# Shaping a minibinder against a DUF4468 domain

The starting design is an 81-residue minibinder with three helices, set against a DUF4468 domain-containing protein from Ignavibacteriota.

Target sequence: MNGNKPIRRFKAGAINASVFENITMIKGVETKMYNVVVSKTYKGDDGSWKSTNSFSVFYELPKVILVLQKAYEFVVTNSSVEKEGGVATAK

Starting design: DEEDDDDVEAVLAAVIRAAGGDPRLTLALGLRRSERTVADIRRRIRRLSSGSAPSEVRRRNLQSFLDIMQKLQRIMRAALA

Folding the sequences together gives this model.
């Protein structure tokens, strides 16, 4: 995992969708790229918090779908808003 | 305005309530919601012009979401079969 902090998290119980933003150069243009990571946090036997990417089908996948949908809506909305002046006018 | 996890929890509660607490129906409703998201992703991919750097990044991001959603759909369909 890279060391960036997420710019947004969406939670449904223990299920999280974290959105990360990175800047990269594509064809000489600074471009914002977004990555989404879905995880479940839980308390280990020693009381520490841990995370996993393993989910039960019937009880957890509906939550995964929901947080992913929210993350998608955020990314497409913020890509449009943040880039309207820069990206659309870049030619 | 701050993001609010309560919006996510409210939608989740509404889905579970519509399913009457039935795990299979909850999953089926989630699958149906995912179909709308997939359709929206595909439409946005079709709208992208070629030849600009932001379009390439946007296409890659959209394709990544599409791939993930379709994997989840396959799992959900198999579980409901």
């Amino acid at each position: 995992m890279n060391g960036n902090k997420p710019i947004r998290r969406f939670k449904a119980g223990a299920i999280n969708a974290s959105v990360f933003e990175n800047i990269t150069m594509i064809k000489g243009v600074e471009t914002k790229m977004y990555n989404v990571v879905v995880s479940k946090t839980y308390k280990g036997d020693d009381g520490s918090w841990k995370s996993t990417n393993s989910f039960s089908v019937f009880y957890e996948l509906p939550k995964v779908i929901l947080v992913l949908q929210k993350a998608y809506e955020f990314v497409v909305t913020n890509s449009s808003v943040e880039k309207e002046g820069g990206v659309a006018t870049a030619k | 305005d701050e993001e609010d996890d309560d919006d996510v929890e409210a939608v989740l509660a509404a889905v579970i309530r519509a399913a009457g607490g039935d795990p299979r129906l909850t999953l089926a409703l989630g699958l149906r919601r995912s179909e709308r998201t997939v359709a929206d992703i595909r439409r946005r991919i079709r709208r992208l012009s070629s030849g600009s750097a932001p379009s390439e990044v946007r296409r890659r991001n959209l394709q990544s979401f599409l791939d993930i959603m379709q994997k989840l759909q396959r799992i959900m369909r198999a579980a409901l079969a």

The binder's helices gather around a target helix that runs from L61 through V76. Helix 1 also meets a target strand near K11, helix 2 stretches from target F58 to Y72, and helix 3 reaches the strands carrying target I26 and M33.

All structures and binding changes here are computed predictions, with nothing measured. Each design is made from the current lead, the best so far, and compared with it. Substitutions are always in the binder, and target residues are marked as such.

## Around target Y72 and F58

What do E9D, D40I and F65D do together?

Result: Predicted affinity falls sharply, and the binder has no reliable placement. In the lead, E9 hydrogen-bonds to the backbone of target G13, D40 hydrogen-bonds to target Y72, and F65 nestles among target V36, A71, Y72 and V75. Burying a charge in that greasy pocket is probably costly, though the three substitutions cannot be separated.

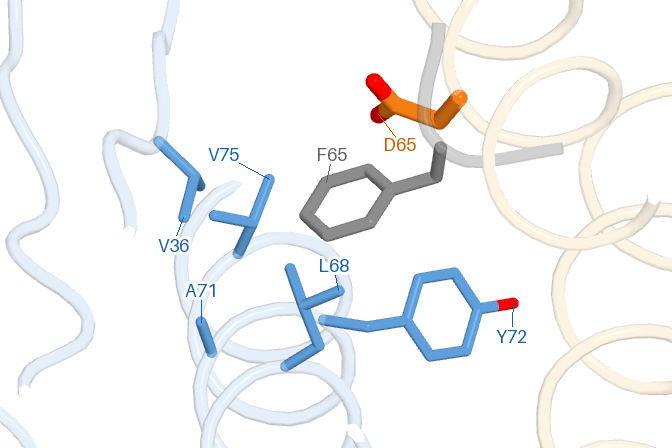
F65D overlaid on the earlier pose near target V36, A71, Y72 and V75, with the old side chain gray, the new one orange and target residues blue. These views use one predicted model apiece and draw its polar contacts as dashes; only those that persist from model to model count as bonds in the text.

How does the pair E56I and F65R fare?

Result: Computed binding goes far down, again without a dependable pose. Isoleucine cannot keep E56's salt bridge to target K27, and arginine brings a long, charged chain to the pocket F65 fills. A charge of either sign may be unwelcome there.

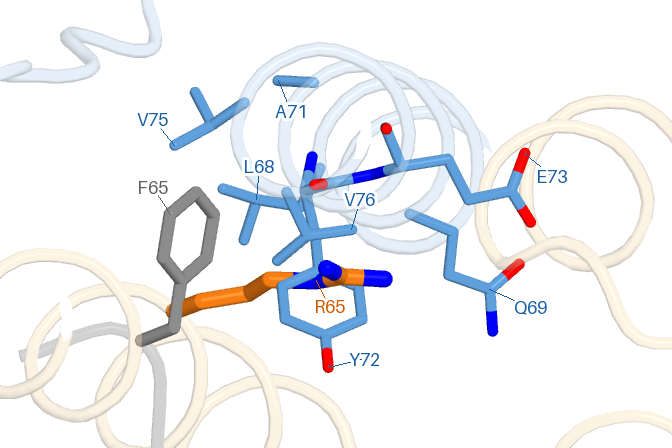
F65R overlaid on the earlier pose near target L68, A71, Y72 and V75.

What about R24Y with L27K, on helix 2?

Result: Predicted affinity drops steeply, and the docking is uncertain. In the lead, R24 rests on target F58, while L27 covers target V57, F58 and P62. Lysine seems a poor match for that nonpolar patch, but R24Y may share the blame.

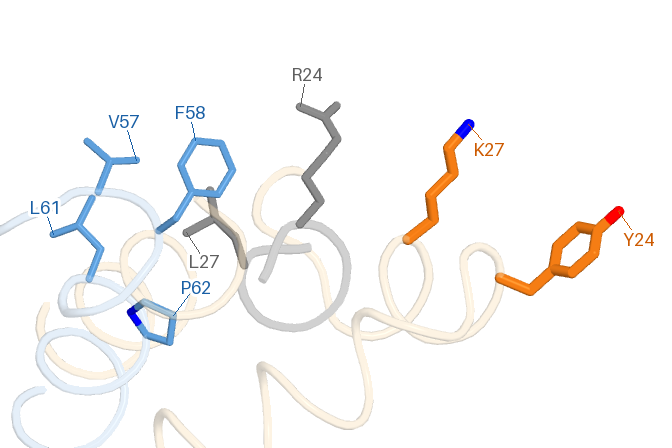
L27K and R24Y overlaid on the earlier pose near target V57, F58 and P62.

## The target's strands and central helix

Does R60Y make a difference on helix 3?

Result: Computed binding stays about level. R60 only grazes target M33, whereas tyrosine settles against it, and the backbone of binder D1 gains a hydrogen bond to target R8. These additions bring no clear benefit.

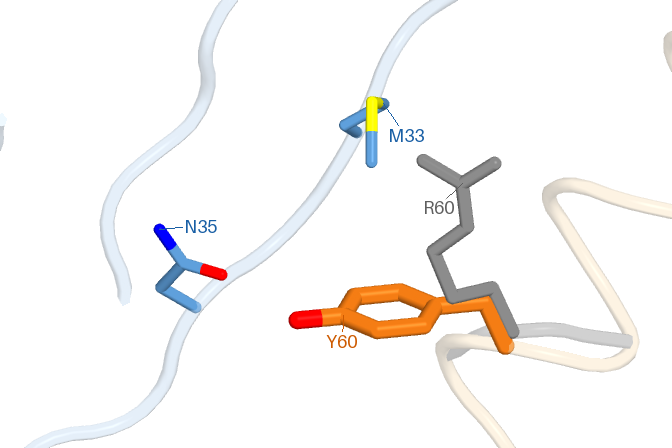
R60Y beside target M33 and N35.

What happens with D5Q and E56Y?

Result: Predicted affinity is essentially unchanged. D5 gives up its packing and backbone hydrogen bond with target K11, and E56 its salt bridge with target K27. Neither replacement finds a lasting partner. Those polar links appear dispensable, perhaps because water competes for them.

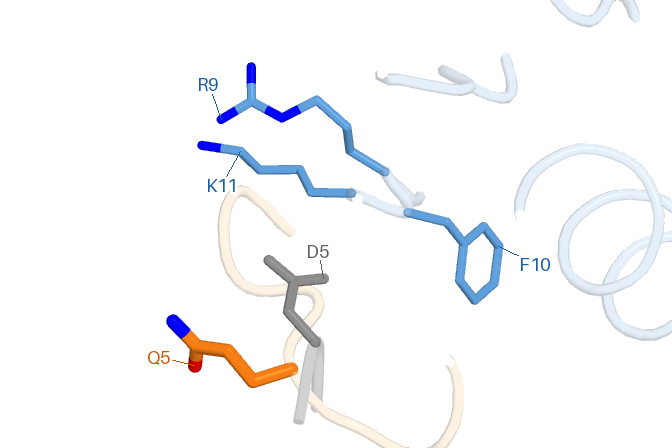
D5Q beside target R9, F10 and K11.

What does G30T do in helix 2?

Result: Computed binding goes up, making this the current lead. Glycine has no side chain and scarcely reaches target I65. Threonine sits against both target P62 and I65, probably filling a small gap. Elsewhere, binder D1 gains a salt bridge to target R8, and the backbone of R33 loses its hydrogen bond to target Q69.

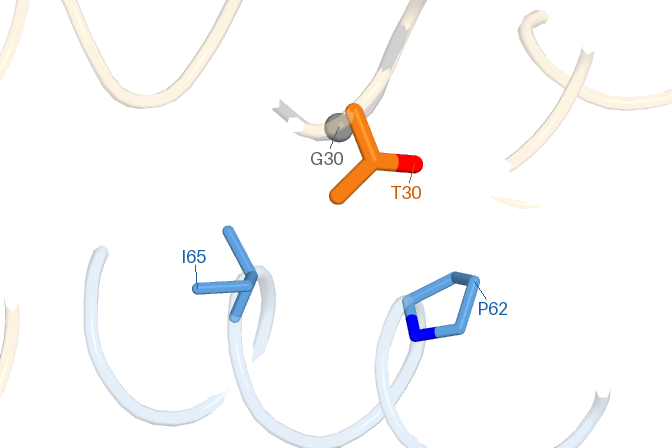
G30T beside target P62 and I65.

How do V8I, G51D and M69F work in combination?

Result: Predicted affinity rises, and all three carry forward. In the lead, V8 touches only target K70, while isoleucine also reaches target F10, L66 and V67. The loop residue G51 has no regular partner, but D51 hydrogen-bonds through its backbone to target K27. F69 keeps methionine's contacts with target I65 and L68 and adds Q69. Binder V57 also gains contact with target I26. Fuller nonpolar packing is a plausible cause, although no substitution can take sole credit.

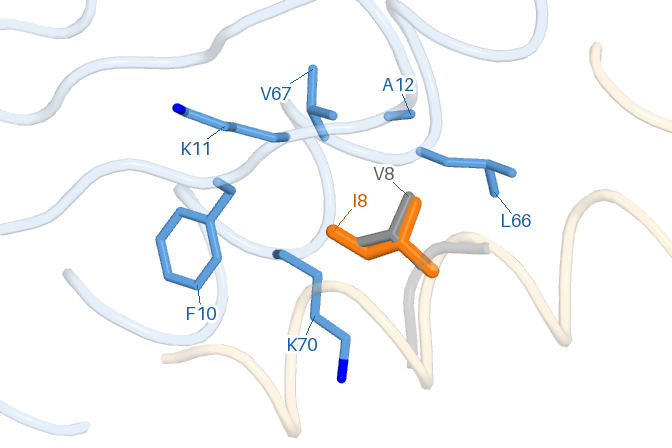
V8I beside target F10, L66, V67 and K70.

What follows from D51W and P54E?

Result: Computed binding hardly moves. Tryptophan loses the backbone hydrogen bond to target K27 and makes no stable contact in its place. P54 lies against target V29, whereas glutamate ends up near the similarly charged target E82. Both changes look unfavorable, so this edge of the interface seems forgiving.

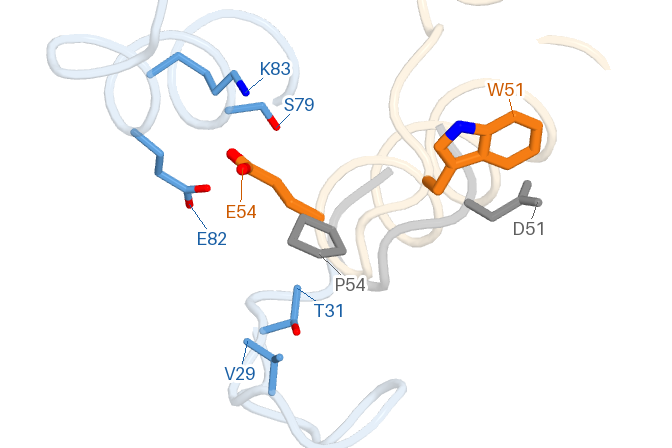
P54E and D51W, with target V29, T31, E82 and K83.

How does N61I compare with the current lead?

Result: Predicted affinity is about the same. N61 touches target Y34 and hydrogen-bonds to its backbone. Isoleucine's side chain cannot make that bond and leans on target M33 instead, while binder R58 loses its hydrogen bond to the backbone of target S79. The new nonpolar contact may offset the polar losses.

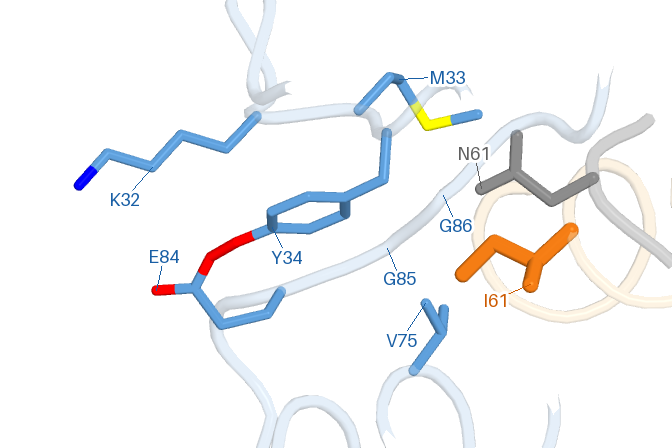
N61I beside target K32, M33 and Y34.

What is the effect of A53E?

Result: Computed binding holds steady. Alanine touches target I26, and glutamate keeps that contact while adding packing and a salt bridge with target K27. As with the E56 bridge earlier, pairing a charge with this lysine seems to count for little.

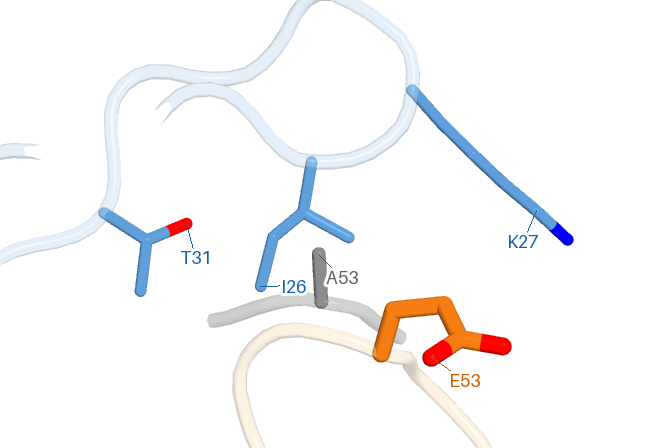
A53E beside target I26, K27 and T31.

## Along the target helix

What does D40T change?

Result: Predicted affinity shows no real shift. D40 lies against target Y72 and hydrogen-bonds to it, while threonine only brushes it. The loss may be tolerated because binder T37, I41, R44 and F65 also surround that ring.

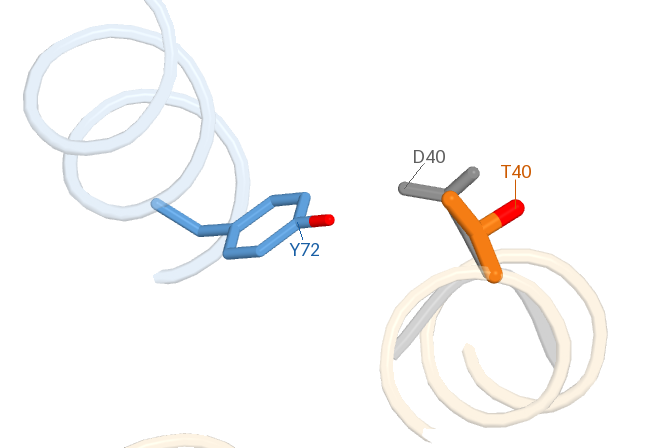
D40T beside target Y72.

And L12F together with L72I?

Result: Computed binding remains comparable. F12 touches target K63 and L66, just as leucine does. I72 keeps the contact with target I65 and adds L61, while binder P23 loses touch with target Y59. Both positions stay hydrophobic, which may matter more than their exact shape.

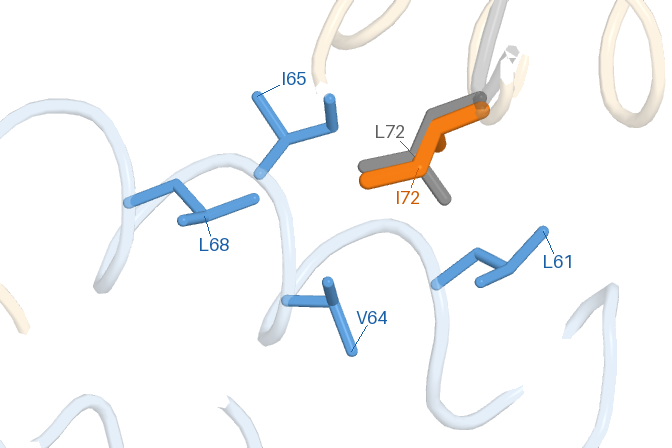
L72I beside target L61, V64, I65 and L68.

Where do R24Y, R58H and F65D take the design?

Result: Predicted affinity falls a long way. Y24 still rests on target F58, but H58 drops arginine's packing and backbone hydrogen bond with target S79. D65 retains only target Y72, leaving V36, A71 and V75 behind. Binder D5, D7 and R33 also lose contacts, with target K11, K70 and L66 respectively. Every design with a charge at binder position 65 fares much worse, which points to this pocket, though none tests that change alone.

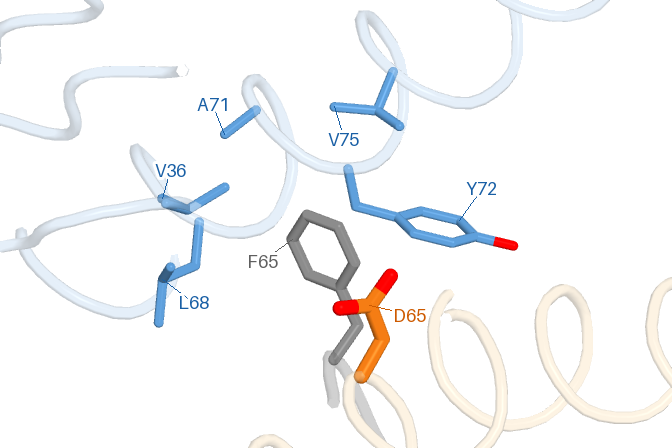
F65D beside target V36, L68, A71, Y72 and V75.

## Around target M33 and Q69

What comes of V57A and I68M, both on helix 3?

Result: Computed binding goes up, and the pair joins the current lead. Binder V57 touches target I26, T31 and M33, whereas alanine keeps only M33. Binder M68 meets target L68, as isoleucine does. Binder R60 now reaches target I26, while R58 loses its bond to target S79 and approaches the positive target K83. These contacts do not clearly explain the gain. Alanine and methionine both favor helices more than the branched residues they replace, which might help helix 3 settle.

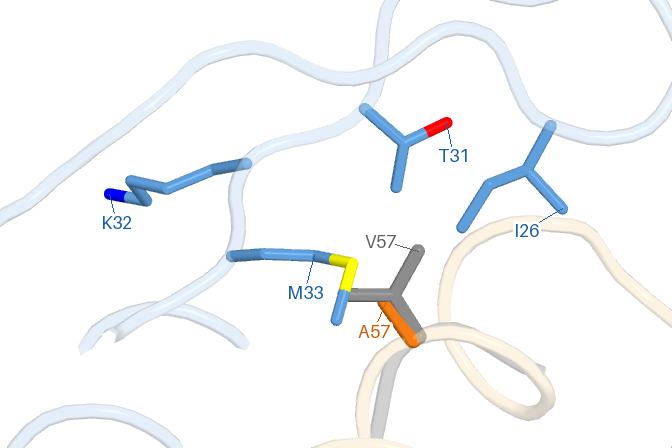
V57A beside target I26, T31 and M33.

How do D5M and N61T perform?

Result: Predicted affinity stays roughly where it is. Methionine still touches target K11 but loses the hydrogen bond to its backbone. Threonine preserves asparagine's packing and backbone hydrogen bond with target Y34. Binder R58 swaps its closeness to target K83 for a hydrogen bond with target S79, and binder L72 picks up target L61, all to little net effect.

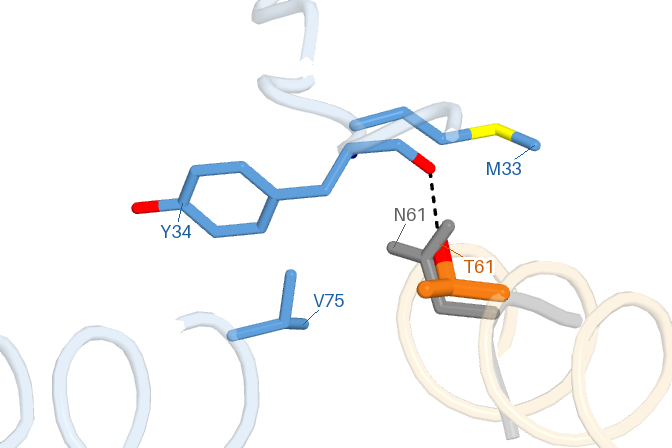
N61T beside target M33, Y34 and V75.

What if D5M is paired with T37V?

Result: There is no clear change in computed binding. M5 again keeps only the packing against target K11. Valine, close to threonine in shape, stays against target Q69 and Y72 but lacks the hydroxyl that bonds to Q69. Binder R58 again moves away from target K83. Shape may matter more than the hydrogen bond at position 37.

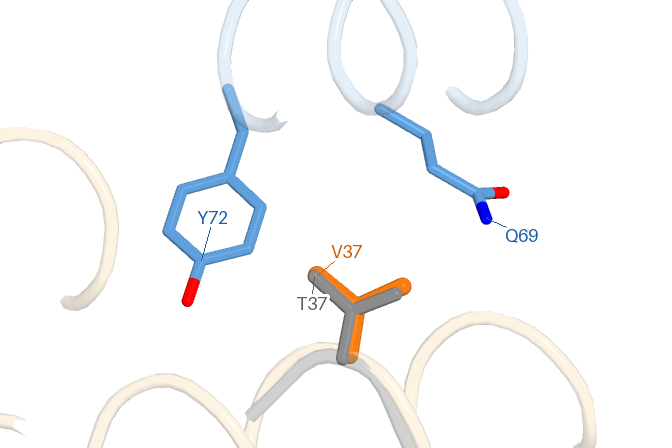
T37V beside target Q69 and Y72.

## What this target wants

The best design overall carries V8I, G30T, G51D, V57A, I68M and M69F. Its predicted affinity is far above the starting design's, and its interface is modelled with confidence.

Final design: DEEDDDDIEAVLAAVIRAAGGDPRLTLALTLRRSERTVADIRRRIRRLSSDSAPSEARRRNLQSFLDMFQKLQRIMRAALA

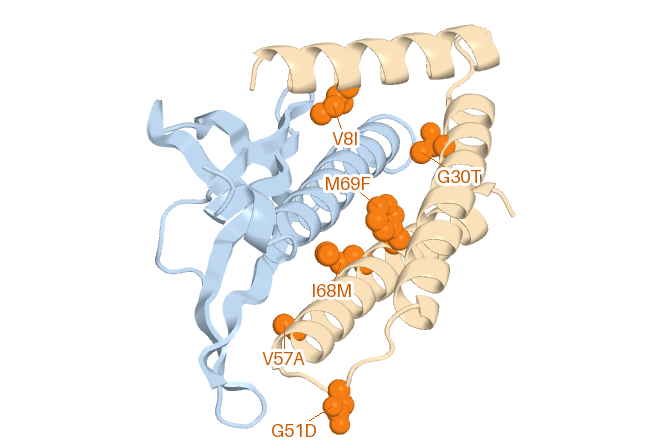
The final complex, with the target pale blue, the binder pale orange and side chains that differ from the start shown as orange spheres.

The predictions favor close, largely nonpolar packing around the target's central helix. Binder F65 fills the pocket of target V36, L68, A71, Y72 and V75, and binder L27 covers target V57, F58 and P62. Keep both hydrophobic and avoid charges there, bearing in mind that this evidence comes from combined substitutions.

The clearest single gain is threonine in place of glycine at binder position 30, against target P62 and I65. Binder I8, F69 and M68 supply further hydrophobic surface, and a small alanine suits binder position 57, though each is favored only as part of a group. Binder positions 12 and 72 accept the other hydrophobic side chains tried.

The polar contacts at binder positions 5, 37, 40, 51, 56 and 61 look more negotiable, and an extra salt bridge to target K27 brings no predicted gain. The predictions favor protecting the hydrophobic core and filling its gaps over adding charged pairs around the rim.